The binder covers a mixed surface on the methylated-DNA--[protein]-cysteine S-methyltransferase from Porphyromonas: a few strands, a loop with exposed backbone and a tryptophan, and helices bearing arginines. It is a 94-residue minibinder that meets this surface with its first and third helices. The structures are all models, and every effect on binding is a computed judgment of the predicted interface, not a measurement.

Target sequence: MNQKRHRQEIWKTSFGYMIPTFDGDTIISLSVSEYVTIWIRERIIPKSDSFILSLIHESPIPKTANLPGTPFMHKVWSALLEIPLGETRSYSDIAERAGHPKAVRATGTAIGRNPIAFLIPCHRVLAKDGSIGGFAWGVRIKRKILKWEKEMSKQTEK

Starting binder: SEEEALERVSQIAYFLTIRLIERFPIYGDVSEEQSRRMRAAIRVLRFLIRRYERLIDESGDDPDHVDELSSHRRNLENLEYYLREAERRRRERQ

## Mutant 1: D64W

D64, on the binder's third helix, forms a salt bridge with the target's R143, and here it becomes tryptophan. Predicted affinity falls sharply. The model cannot place this mutant with confidence, so there are no new contacts to read, but a bulky neutral ring is probably a poor substitute for a carboxylate facing arginine.

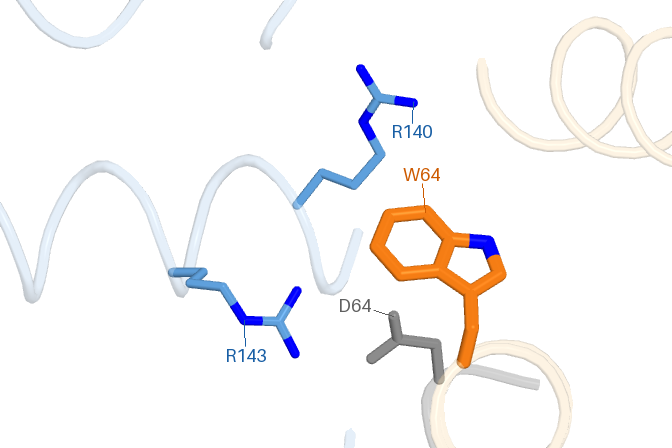
D64W, laid onto the earlier design's pose, near target R140 and R143, with the old side chain gray, the new one orange and target residues blue. These views use one predicted model apiece and draw its polar contacts as dashes; only those that persist from model to model count as bonds in the text.

## Mutant 2: R74Q and E77D

Both positions are on helix 3, where R74 grazes the target's G108 and G112, and E77 grazes its R113. The pair brings a predicted gain and is carried forward. Q74 settles against G112 and D77 makes a salt bridge with R113, while binder F15 loses target V36 and binder R19 loses its bridge to target E42. Removing a positive charge and repositioning a negative one could both suit this basic patch, and neither can be credited alone.

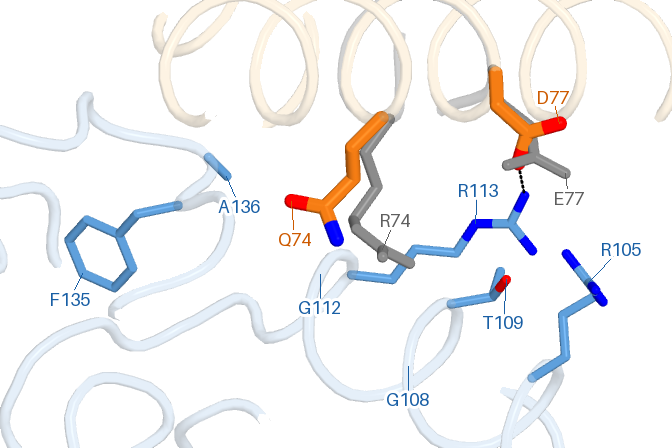
R74Q and E77D beside target G108, T109, G112 and R113.

## Mutant 3: S71A

Binder S71, on helix 3, hydrogen-bonds to the backbone of target F135, and alanine removes just its hydroxyl. The result is a large predicted loss. No reliable binding arrangement emerges, which suggests that this small polar group helps fix the helix against the target's loop.

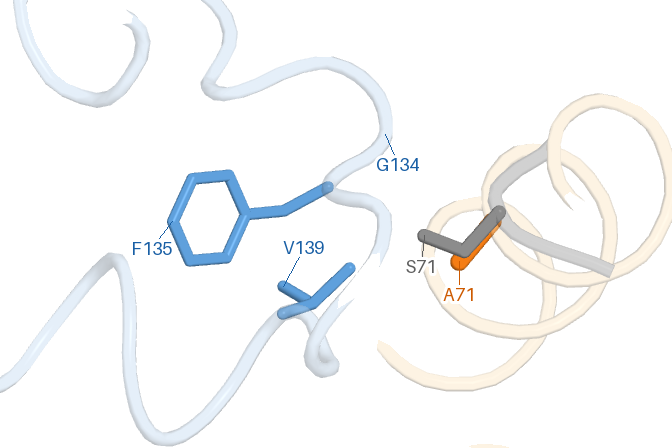
S71A, laid onto the earlier design's pose, near target G134, F135 and V139.

## Mutant 4: I18A

On helix 1, I18 rests against the target's W137 and is cut back to alanine. Predicted affinity rises, and this becomes the running best. A18 only brushes target S31 and W137, the binder repositions, and its N78 stops leaning on target R113. The contacts do not explain the gain, though a smaller side chain may let the binder seat more comfortably.

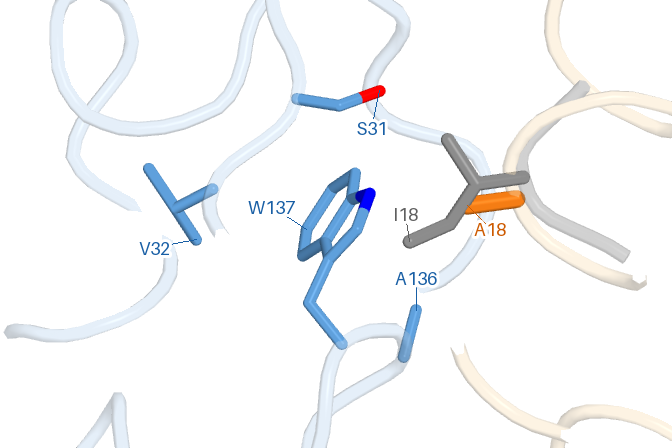
I18A with target S31, V32, A136 and W137.

## Mutant 5: S71N

The serine that bonds to the backbone of target F135 now becomes asparagine. Predicted affinity drops steeply. N71 still bonds to that backbone and binder R19 regains target E42, but binder D67 loses its salt bridge to target R143 and binder Y82 comes away from target R113. Taken with the alanine result, this suggests the site needs both a hydrogen bond and a side chain small enough to leave helix 3 in place.

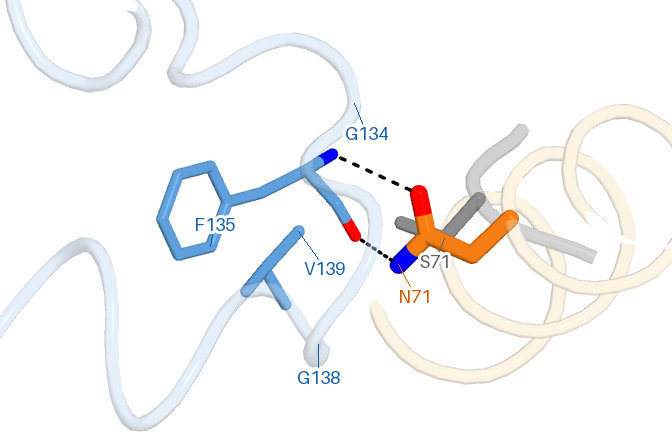
S71N among target G134, F135, G138 and V139.

## Mutant 6: Y27F

In the running best, binder Y27 has only a glancing contact with target H6, and phenylalanine takes away its hydroxyl. Predicted affinity is about the same, so tyrosine stays. F27 has no steady partner, binder F15 trades target T37 for I38, and binder Y82 leaves target R113. The hydroxyl seems to contribute little in this pose.

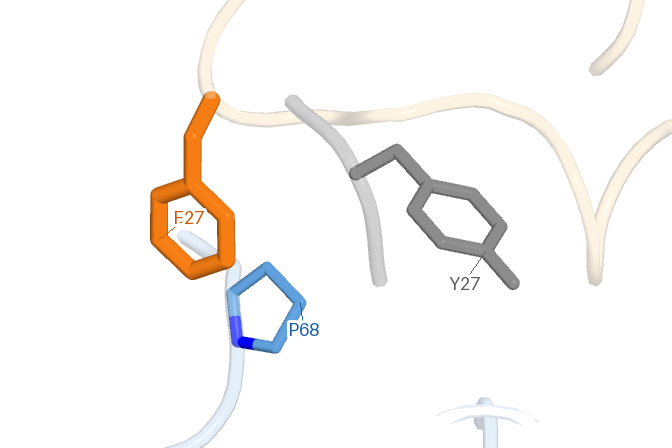
Y27F near target P68, with the old binder laid onto the new pose.

## Mutant 7: F15L and D64W

F15, on helix 1, lies against target T37, W39 and I40, while D64 pairs with target R143. Changing them together gives a predicted loss. The binder moves, leaving L15 against target S33 and W64 against target R140, with binder Q11 bonding to the backbone of target E34 and binder E22 reaching target P115. These apparently fail to replace the aromatic contacts and the salt bridge. Since D64W was already costly alone in the starting design, the leucine's share is unclear.

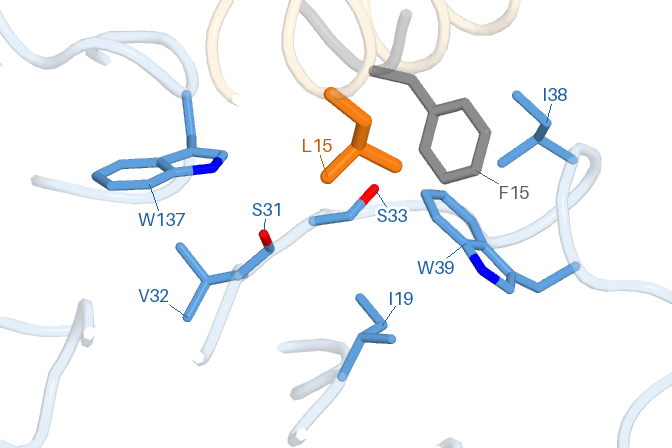
F15L with target S31, S33, I38, W39 and W137.

## Mutant 8: D64Y

Tyrosine now replaces the aspartate that bridges to target R143, with no other mutation. Again the predicted loss is large. Y64 lies against target R140 instead, as tryptophan did. Every aromatic mutant here has fared worse, so the negative charge, or aspartate's compactness, likely matters more than added contact area.

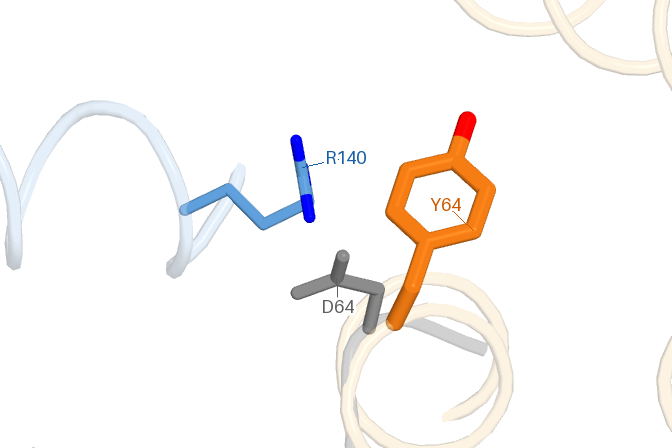
D64Y beside target R140, with the old binder laid onto the new pose.

## Mutant 9: Q11V

Q11, on helix 1, sits against target Y35 and is replaced by valine. Predicted affinity falls. V11 still touches Y35, so the contacts offer no clear explanation. Valine is a poorer helix former than glutamine, and a nonpolar group may be less suited to the neighborhood of target E34 and R140.

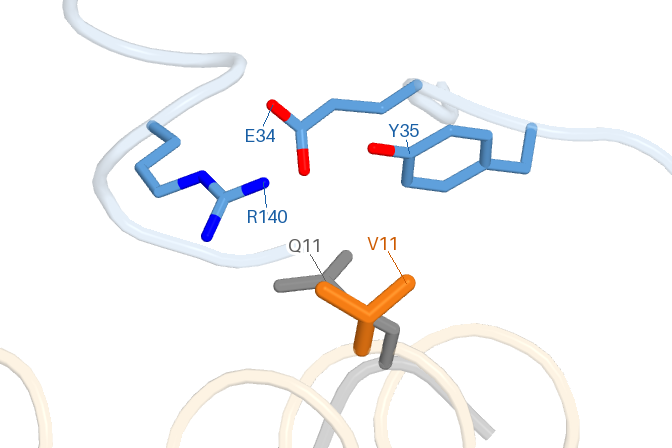
Q11V near target E34, Y35 and R140.

## Mutant 10: Y81R

Y81, on helix 3, lies against target R113 and becomes an arginine itself. A large predicted loss follows. R81 instead touches and hydrogen-bonds to target T109, which puts its charge close to target R105. Repulsion and the loss of a ring against R113 probably outweigh the new bond.

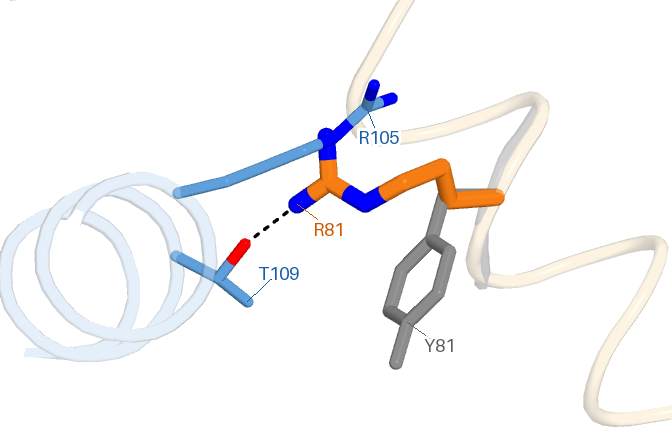
Y81R near target R105 and T109, with the old binder laid onto the new pose.

## Mutant 11: Y14S

The ring of Y14, on helix 1, covers target W137 and G138, and the mutation shrinks it to serine. Predicted affinity falls a long way. S14 keeps W137 but loses G138, and binder F15 leaves target T37, although binder E22 gains a hydrogen bond to target S31. A glycine lets a flat ring come right up to the backbone, and serine presumably leaves that space unfilled.

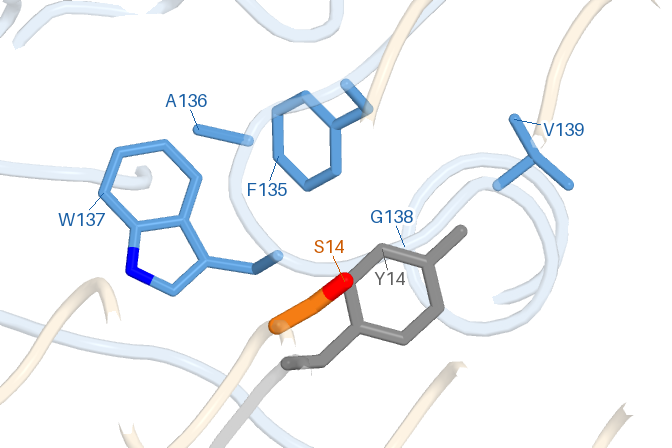
Y14S against the target segment from F135 to V139, including W137 and G138.

## Mutant 12: A13I

A13, on helix 1, has no consistent contact with the target and is enlarged to isoleucine. This gives a predicted loss. I13 does not engage the target either, yet the binder sits differently: its Y27 reaches target P68, its N78 and Y82 gain contacts with target R113, and its D67 loses the bridge to target R143. The effect looks indirect, perhaps through the way the binder's own helices fit together.

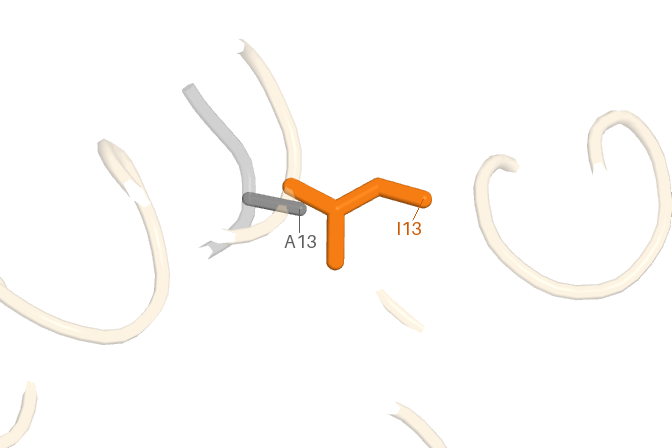
A13I, with no target residue close enough to be drawn.

## Mutant 13: I12L and Y14E

On helix 1, I12 contacts target W39, and Y14 spans target W137 and G138. With both changed, predicted affinity falls. L12 merely skims target Y35, and E14 keeps only G138. Binder Q74 gains contacts with target G112 and the A136 backbone, while binder Y82 loses target R113. The loss fits the earlier cost of removing Y14's ring, but contact with W39 goes too, so either mutation may contribute.

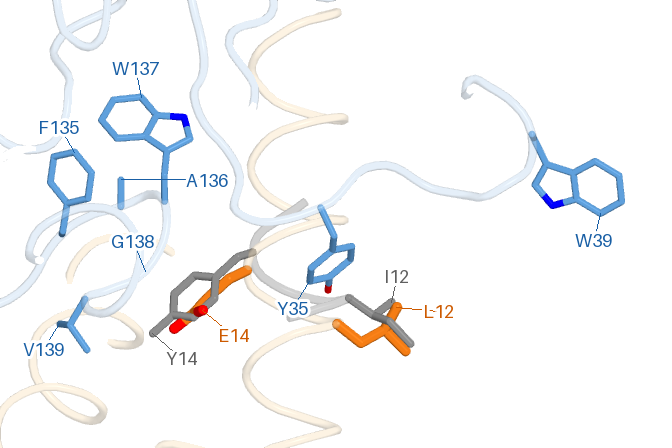
Y14E and I12L near target Y35, W39, W137 and G138.

## Mutant 14: P25L

P25, in helix 1, touches target P68 and is exchanged for leucine. Predicted affinity rises markedly, making this the running best. L25 touches the same P68, binder F15 loses target T37, and binder E7 moves near the like-charged target E34, none of which accounts for the gain. Leucine may cover P68 more fully, and it restores the backbone NH that proline lacks, which could steady the helix.

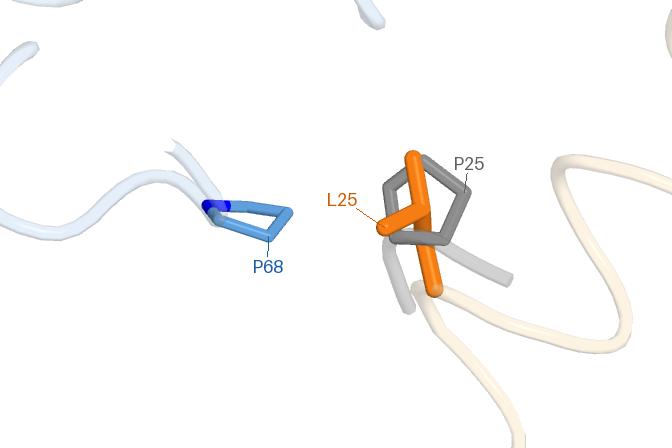
P25L beside target P68.

## Mutant 15: Q11D

The glutamine resting on target Y35 now becomes aspartate. Predicted affinity hardly moves, and Q11 is retained. D11 forms a salt bridge with target R140 but sits close to target E34. Binder E7 gives up both its bridge to R140 and its proximity to E34, while binder E68 pairs with R140 and binder R8 comes unfavorably near it. The charges seem to swap partners without net benefit, though this polar substitute is tolerated where valine was not.

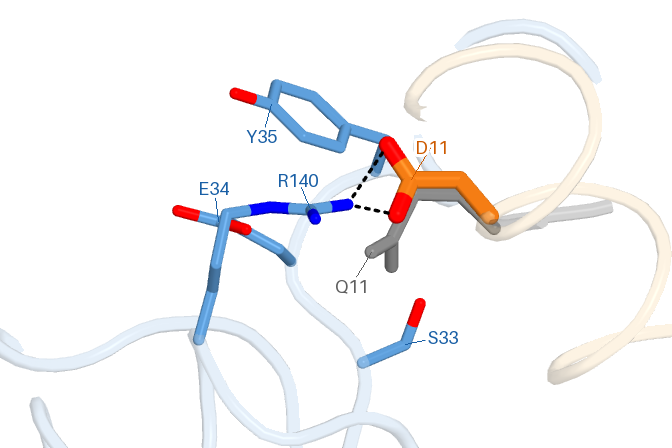
Q11D among target S33, E34, Y35 and R140.

## Mutant 16: E7D and L25I

On helix 1, E7 lies along target R140 and forms a salt bridge with it, close to target E34, while L25 contacts target P68. The pair leaves predicted affinity essentially unchanged and is not kept. D7 holds the bridge without crowding E34, I25 stays on P68, and binder R19 gains a hydrogen bond to target S31. Each position probably keeps the chemistry it needs, although opposing effects could be cancelling.

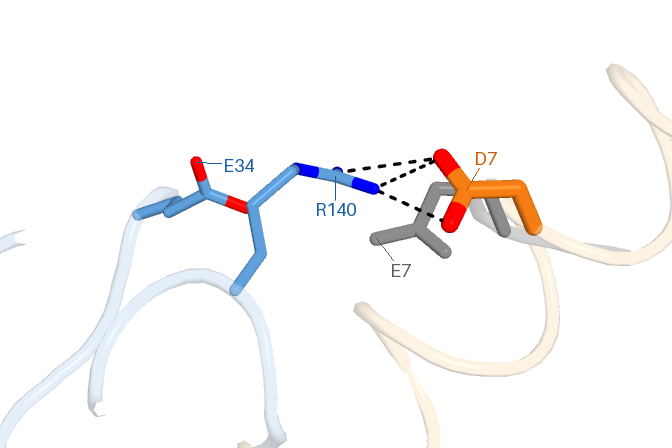
E7D near target E34 and R140.

## Mutant 17: Y27L and E68Y

Binder Y27 now lies against target K4 and H6, and binder E68, on helix 3, against target V139. Replacing both produces a predicted loss. L27 is left just grazing H6, and Y68 hydrogen-bonds to target R140. Binder Q11 bonds to target E34, binder E7 moves away from it, and binder D77 bridges to target R113, but these are not enough. Losing the ring at 27 or the acid at 68 could each be responsible.

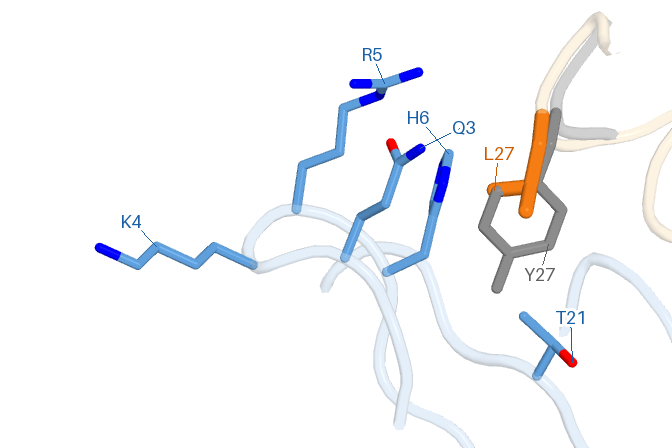
Y27L with target Q3, K4, R5, H6 and T21.

## What the target wants

The best design overall is mutant 14, carrying I18A, P25L, R74Q and E77D, with a confidently modelled interface and a large predicted gain over the start.

Final binder: SEEEALERVSQIAYFLTARLIERFLIYGDVSEEQSRRMRAAIRVLRFLIRRYERLIDESGDDPDHVDELSSHRQNLDNLEYYLREAERRRRERQ

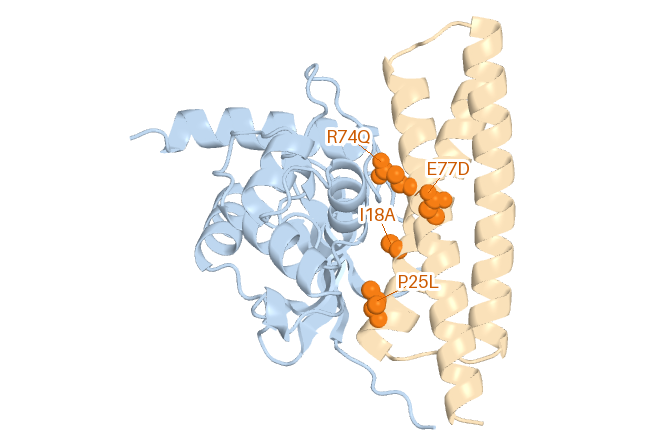
The final complex, with the target pale blue, the binder pale orange and the side chains that differ from the start as orange spheres.

On binder helix 3, the predictions favor an aspartate at 64 facing target R143, a serine at 71 bonded to the backbone of target F135, and a tyrosine at 81 against target R113. Binder D67 also bridges to R143, while N75 and N78 bond to the target backbone at A136 and G112, though these were never mutated. Q74 and D77 are favored as a pair, even though neither holds a steady contact in the final model.

On helix 1, the predictions favor a ring at 14 over target W137 and G138, a small residue at 18, and an aliphatic side chain rather than proline at 25 against target P68. An acid at 7 pairs with target R140, and position 11 accepts glutamine or aspartate. Binder I12 and F15 contact target W39 and I40, and binder E22 bonds to target Q8, T21 and S29, but their individual contributions are untested.

The predictions argue against aromatics at 64, a serine replacement at 71 that is larger or lacks a polar group, positive charge at 81, stripping the ring from 14, valine at 11, and added bulk at 13, even though that position does not touch the target.